# A minibinder against the UPF0310 protein BN140_0941

The target was the UPF0310 protein BN140_0941, or possibly one domain of it, and the binder was a 90-residue miniprotein.

Target sequence: MTHWIASSNRDNQKILDAKHIWGVPKRNKNLMHRVKPGDTILVYVRQEKEGDTILPSAITGAYEVVSEPYEDHARLFTTPPHMGDEVFPFRMKVKSVAVFAEPLEFKPLIPDLAFITNKKMWSGHLRQAMREIPAEDYHLILQRAGEEA

Starting binder: GNNVEYKVIKVPMAKKNAKPVKDEVIQNGFGKAEVGPDPSGSPKRAVAVLAIKKEKIEDYKEFLEDQLLEDQEDKEIRADIRKILKALNQ

Folding the sequences together gives this model.
Amino acid sequence: MTHWIASSNRDNQKILDAKHIWGVPKRNKNLMHRVKPGDTILVYVRQEKEGDTILPSAITGAYEVVSEPYEDHARLFTTPPHMGDEVFPFRMKVKSVAVFAEPLEFKPLIPDLAFITNKKMWSGHLRQAMREIPAEDYHLILQRAGEEA
Amino acid sequence: GNNVEYKVIKVPMAKKNAKPVKDEVIQNGFGKAEVGPDPSGSPKRAVAVLAIKKEKIEDYKEFLEDQLLEDQEDKEIRADIRKILKALNQ
Repeated sequence: MTHWIASSNRDNQKILDAKHIWGVPKRNKNLMHRVKPGDTILVYVRQEKEGDTILPSAITGAYEVVSEPYEDHARLFTTPPHMGDEVFPFRMKVKSVAVFAEPLEFKPLIPDLAFITNKKMWSGHLRQAMREIPAEDYHLILQRAGEEA
Repeated sequence: GNNVEYKVIKVPMAKKNAKPVKDEVIQNGFGKAEVGPDPSGSPKRAVAVLAIKKEKIEDYKEFLEDQLLEDQEDKEIRADIRKILKALNQ
């Protein structure tokens, strides 16, 4: 079992929750061979602006992969403006492990996360669509969100 | 295969930020980096010498801009990131 953190935005996080499907960009085809049923995914959403309000970067929930990865080019996700015709074709079905009552703000976690080795330029660790994290970071995040003892 | 071409920039910055900047350039495959002393002789300053792969310049700019969106509380590293962006745009 591998623990993943997936980088997203709030529009695509809502689609994930509605459709129970996650997808990664075409350039991340190698993930098709690494992600397996039973793996977990923490969803990270980037800091966003809505009018004058700043929505801080956060972890919104934990999911379990329940299918083998598959390829599907049907439009499902919202394509950010800078990504052109991207449709996130490498997909997997998921089920919710935990939907956090409130998004867990990410920045306060940084000092305690082992996978964040560059504490001053931490967002580089979240540049990939999905990346592995240690089990200790997965459990710390769930504990901080109140989803584990 | 083809030889990699580099854009070389020299960016004065806070000494405490130079290694983090160097590490990000190397670890993310943007290029090569070294940290040297500041010409002023100040022990609190350094110069980051960054050799960025020309094919990666736009990716590196995007990476730096994302850092500015996420790291709102450290004004000194924000200023140093802006110096890197300015040097890349010369």

The site on the target comprised the loop residues Gln47, Ser57, Thr117, Asn118, Lys120, Met121 and Arg127, together with the helical residues Lys107 and Trp122 to His125. All structures and effects described here were predicted by computation, and none was checked by experiment. Each mutant was made from the best design available at that point, called the parent sequence.

## The helices around target Asn118 and Met121

The binder bearing Val21Ile was predicted to perform like the parent sequence, and the mutation was not kept. In the binder's first helix, valine and isoleucine both only grazed target Met121, so the extra carbon appeared to add little.

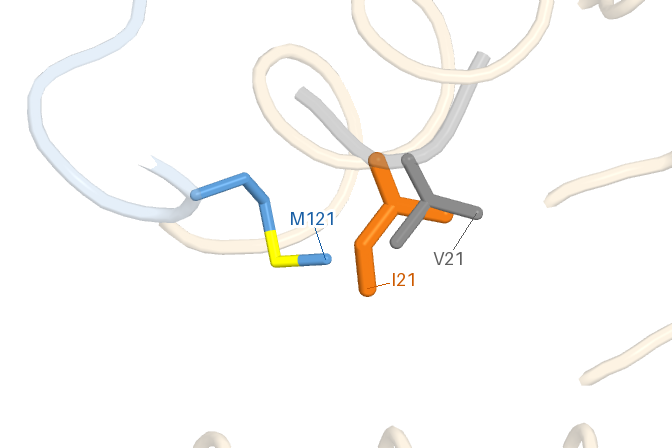
Val21Ile beside target Met121, with the old side chain in gray, the new one in orange and the target's residues in blue. Dashes in these pictures mark polar contacts in a single prediction; the description keeps to bonds found in a majority of the models.

Ile81Val, compared with the parent sequence, was predicted to preserve affinity. Shortening this third-helix side chain reduced its packing against target Met121 to a faint contact, while binder Gln27 gained a hydrogen bond to target Thr117. Isoleucine stayed, although its full length seemed unnecessary.

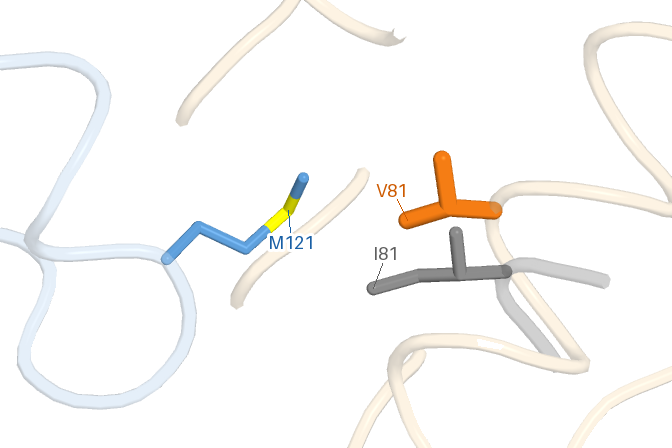
Ile81Val shown with target Met121.

With Glu24Ala, the binder was predicted to bind the target far more readily. The glutamate, in the first helix, had hydrogen-bonded to target Asn118 and lain against both Asn118 and Met121, whereas alanine kept only the Met121 contact. A small nonpolar group probably suited this spot better than a long carboxylate, which is costly to withdraw from water. This mutant became the parent sequence.

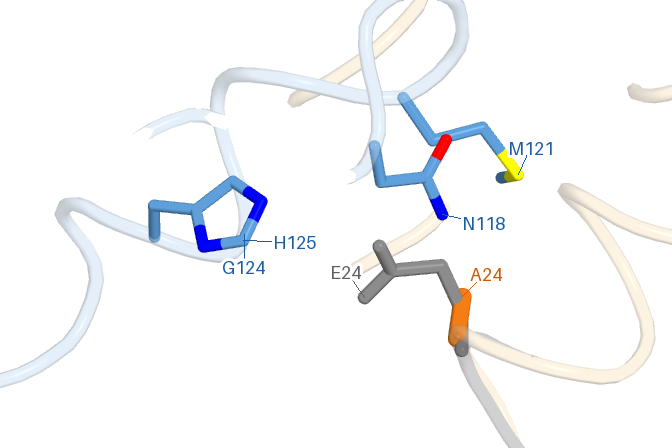
Glu24Ala shown with target Asn118, Met121, Gly124 and His125.

Modelled binding after Pro20His was far worse than that of the parent sequence. Histidine retained this first-helix position's backbone hydrogen bond to target Asn118 and its packing against Lys120, and it added a hydrogen bond to Asn118. Binder Lys16 also ceased to sit near the like charge of target Lys120. These contacts did not explain the loss, though proline's compact, rigid ring may have mattered for local shape. Proline was retained.

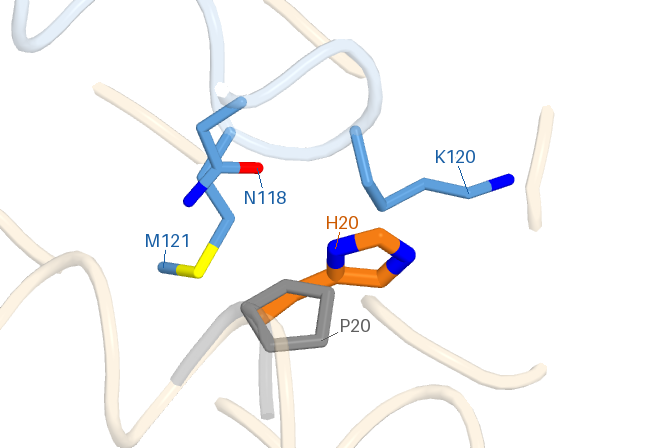
Pro20His shown with target Asn118, Lys120 and Met121.

## Polar and charged contacts across the site

Taken alone, the Gln72Lys mutant seemed likely, by prediction, to bind as tightly as the parent sequence. This binder loop residue exchanged glancing contacts with target Lys120 and Trp122 for an equally slight one with Lys107. Elsewhere, binder Gln67 gained a hydrogen bond to the backbone of target Lys120, and binder Lys16 was no longer close to that lysine. The mutation was set aside.

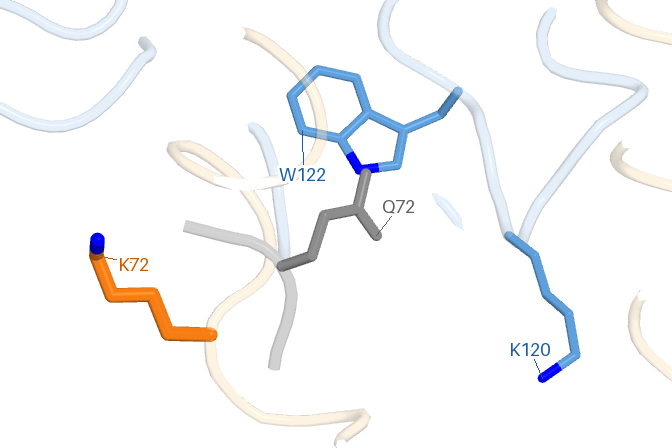
Gln72Lys shown with target Lys120 and Trp122.

The binder carrying Asp59Glu matched the parent sequence in the predictions. Either acid formed a salt bridge from the second helix to target Arg127, suggesting that the pairing tolerated a longer side chain. Binder Ile77 also came to rest against target Met121, without evident benefit, and Asp59 stayed.

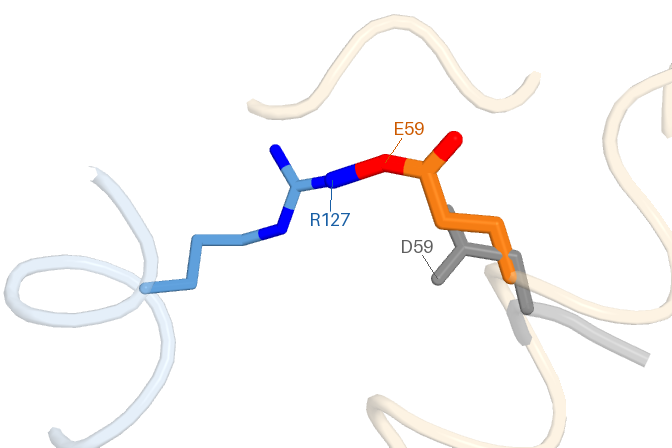
Asp59Glu shown with target Arg127.

Relative to the parent sequence, Leu69Ser was expected to leave affinity about the same. This second-helix residue hydrogen-bonded to target Gln47 through its backbone, which serine could also do. Binder Asn17 and Gln27 gained hydrogen bonds to target Lys120 and Thr117, respectively, while binder Val21 lost its packing with Met121. The mutation was not carried forward.

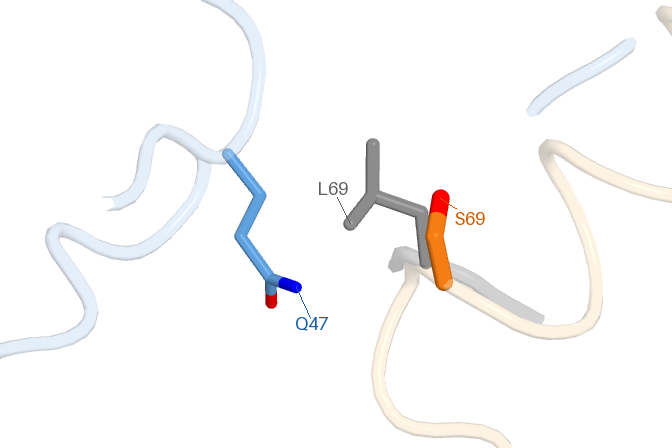
Leu69Ser shown with target Gln47.

With Gln27Ser in place, the binder was computed to bind much as before. In the parent sequence this first-helix glutamine only brushed target Thr117, and the shorter serine made no lasting target contact. Target Met121 gained packing from binder Ile77 and lost it from Val21. Glutamine was kept, though it appeared to contribute little.

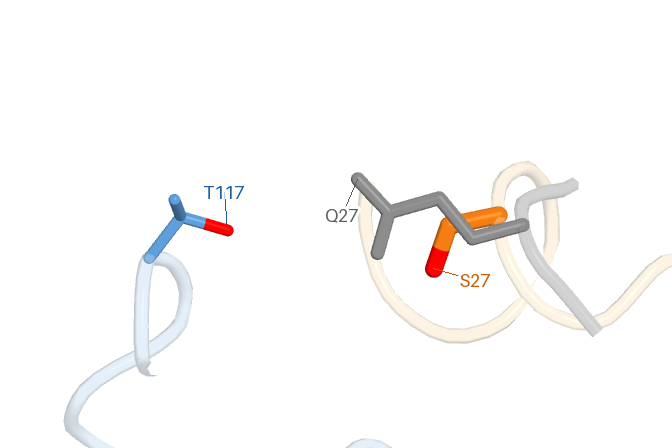
Gln27Ser shown with target Thr117.

Predicted binding after Glu70Lys was on par with that of the parent sequence. The second-helix glutamate had hydrogen-bonded to target Ser57 and the Gln47 backbone and leaned against Trp122. Lysine gave these up and approached the like charge of target Arg46, keeping the backbone hydrogen bond to Lys107. Binder Leu69 lost its bond to target Gln47, and binder Val21 its packing with Met121. New hydrogen bonds from binder Asn17 and Gln27 to target Lys120 and Thr117 may have compensated, but the contacts did not clearly explain the tolerance. Glu70 remained.

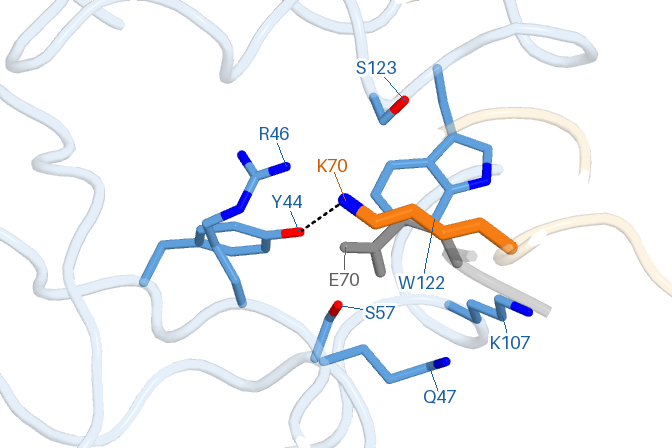
Glu70Lys shown with target Tyr44, Arg46, Gln47, Ser57, Lys107, Trp122 and Ser123.

On its own, the Gln72Val mutant looked likely to equal the parent sequence in computed affinity, and it was not adopted. Like lysine at this loop position, valine traded faint contacts with target Lys120 and Trp122 for one with Lys107. Polar, charged and nonpolar residues thus fared alike, probably because none engaged the target closely.

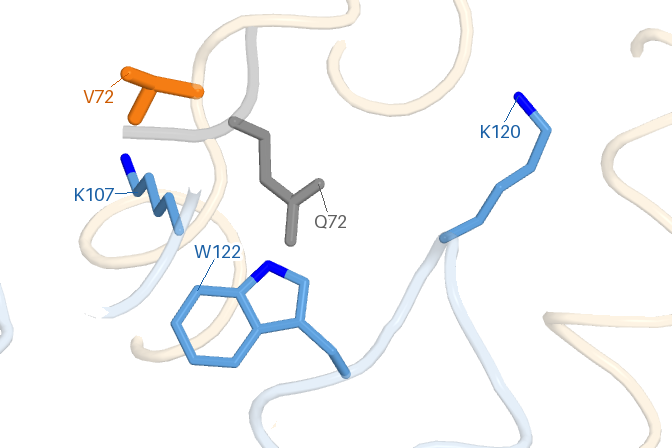
Gln72Val shown with target Lys107, Lys120 and Trp122.

The binder bearing Lys16Arg was predicted to do about as well as the parent sequence. Arginine left a positive charge on the first helix near target Lys120, so any repulsion presumably persisted. Binder Asn17 gained a hydrogen bond to that same lysine, and the parent sequence stayed unchanged.

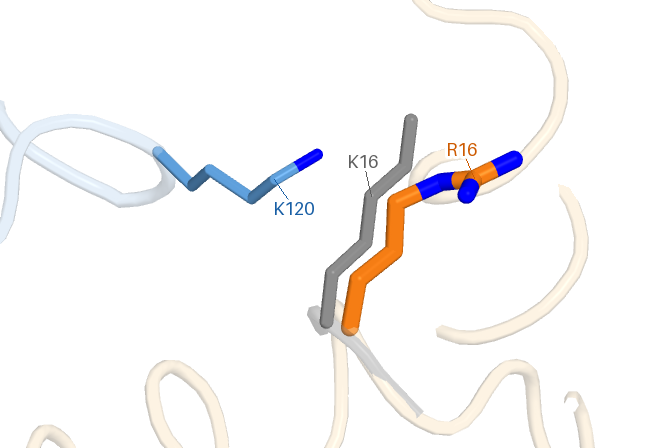
Lys16Arg shown with target Lys120.

Glu62Lys was predicted to maintain the affinity of the parent sequence. The glutamate, in the second helix, had skimmed target Arg127, whereas lysine skimmed His82, and binder Phe30 settled against target Arg127. The position seemed too peripheral for its charge to matter much, and the mutation was dropped.

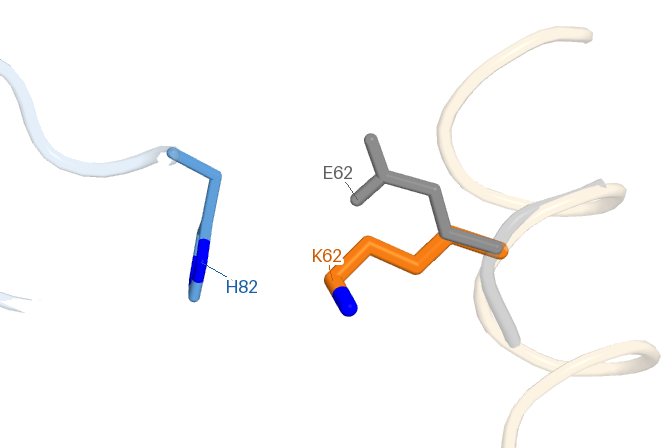
Glu62Lys shown with target His82.

## The helix and loop facing target Lys120 and Met121

With Ala24Leu, the binder was predicted to bind the target far less readily. Leucine still lay against target Met121 from the first helix, but binder Phe63 lost its own packing with that methionine, which suggested crowding. Since both glutamate and leucine fared far worse than alanine, small size was probably the main requirement here. Alanine was retained.

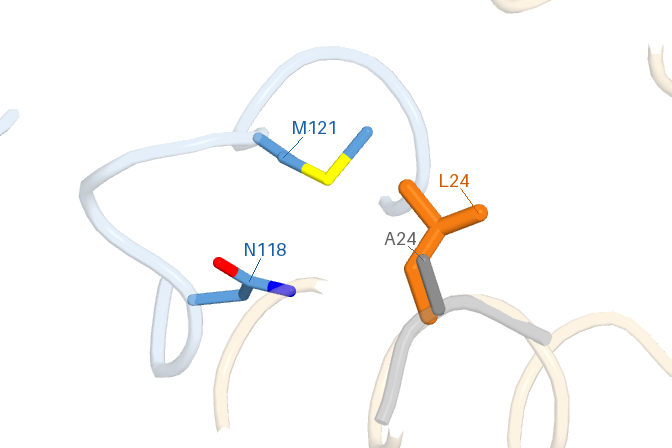
Ala24Leu shown with target Asn118 and Met121.

Computed binding after Asp71Ile was better than that of the parent sequence. The aspartate, in a binder loop, had made a backbone hydrogen bond to target Lys107, whereas isoleucine only lightly met Lys120. Binder Asn17 and Gln27 gained hydrogen bonds to target Lys120 and Thr117, and binder Ile77 replaced Val21 against Met121. The loop may have let the helices seat differently, but each of these shifts had also occurred in neutral mutants, so the cause remained uncertain. This mutant became the parent sequence.

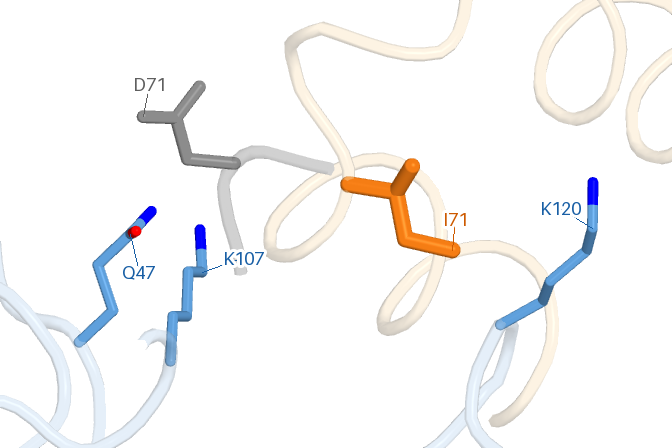
Asp71Ile shown with target Gln47, Lys107 and Lys120.

Taken alone, Asn17Glu gave a mutant expected to bind less tightly than the parent sequence. At this first-helix position, a hydrogen bond to target Lys120 became a salt bridge, and binder Lys16 no longer lay near that lysine. Binder Gln67 and Ile71 gained packing with target Ser123 and Trp122, respectively, and binder Glu70 a hydrogen bond to Tyr44. These apparently favorable changes did not account for the outcome, although an exposed salt bridge often yields little net energy. Asparagine stayed.

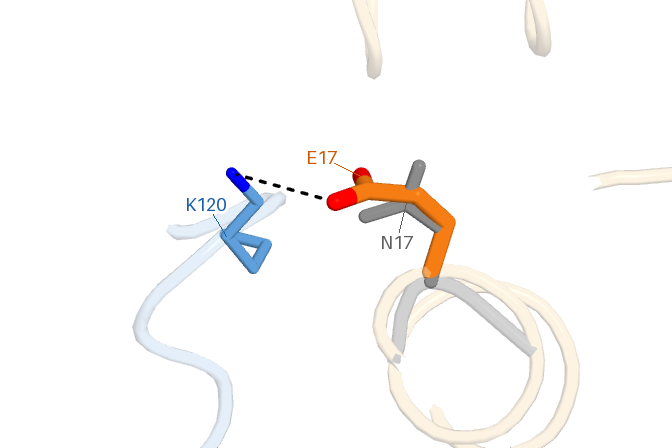
Asn17Glu shown with target Lys120.

The binder bearing Val21Ile, now alongside Ala24 and Ile71, was predicted to perform like the parent sequence. This time isoleucine reached from the first helix to nestle against target Met121, which valine had only grazed. The closer contact brought no evident advantage, and valine was kept.

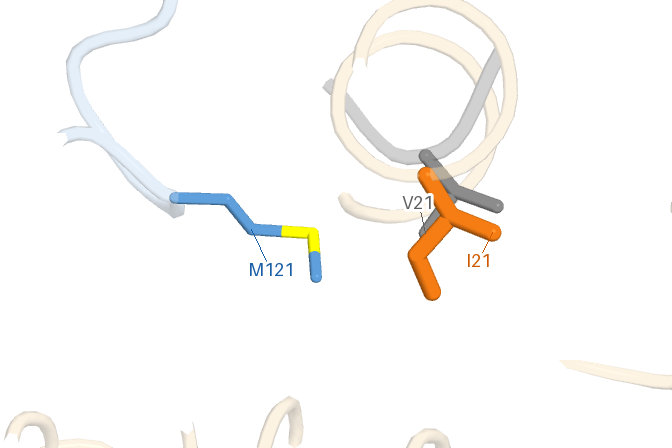
Val21Ile shown with target Met121.

## The interface as a whole

The best design carried Glu24Ala and Asp71Ile. It was predicted to bind far better than the starting binder, and its interface was modelled with confidence.

Final binder: GNNVEYKVIKVPMAKKNAKPVKDAVIQNGFGKAEVGPDPSGSPKRAVAVLAIKKEKIEDYKEFLEDQLLEIQEDKEIRADIRKILKALNQ

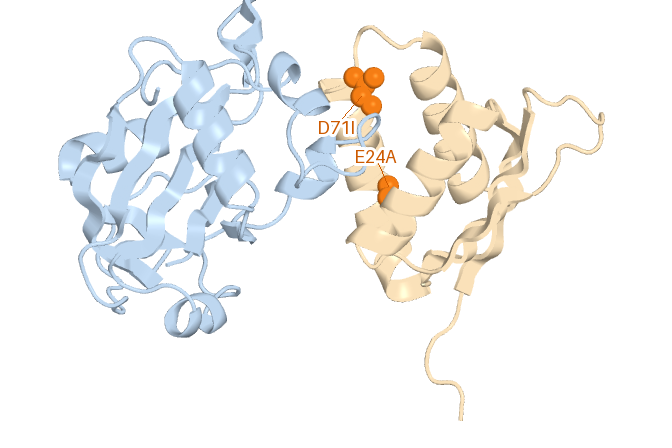
The whole final complex, with the target in pale blue, the binder in pale orange and the side chains changed by Glu24Ala and Asp71Ile as orange spheres.

The predictions favored a binder that surrounded target Met121 with a largely nonpolar surface, supplied by Ala24, Phe63, Gln67, Ile77 and Ile81. Target Lys120 was met by packing from binder Pro20 and Ile77, a hydrogen bond from Asn17 and a salt bridge from Asp74. Around this center, binder Phe30 and Phe63 lay against target Arg127, while binder Gln27, Gln67, Glu70 and the Leu69 backbone provided hydrogen bonds. Several of these residues, including Phe63 and Asp74, were never mutated, so their importance was inferred from the models alone.

The clearest predicted preferences in the binder were a very small side chain at position 24, proline over histidine at 20, isoleucine over aspartate at 71 and neutral asparagine over glutamate at 17. Positions 16, 21, 27, 59, 62, 69, 70, 72 and 81 tolerated the substitutions tried. The predictions argued against bulk at position 24, whether charged or hydrophobic, and against choosing a residue facing target Asn118 or Lys120 merely because it offered another hydrogen bond or a salt bridge.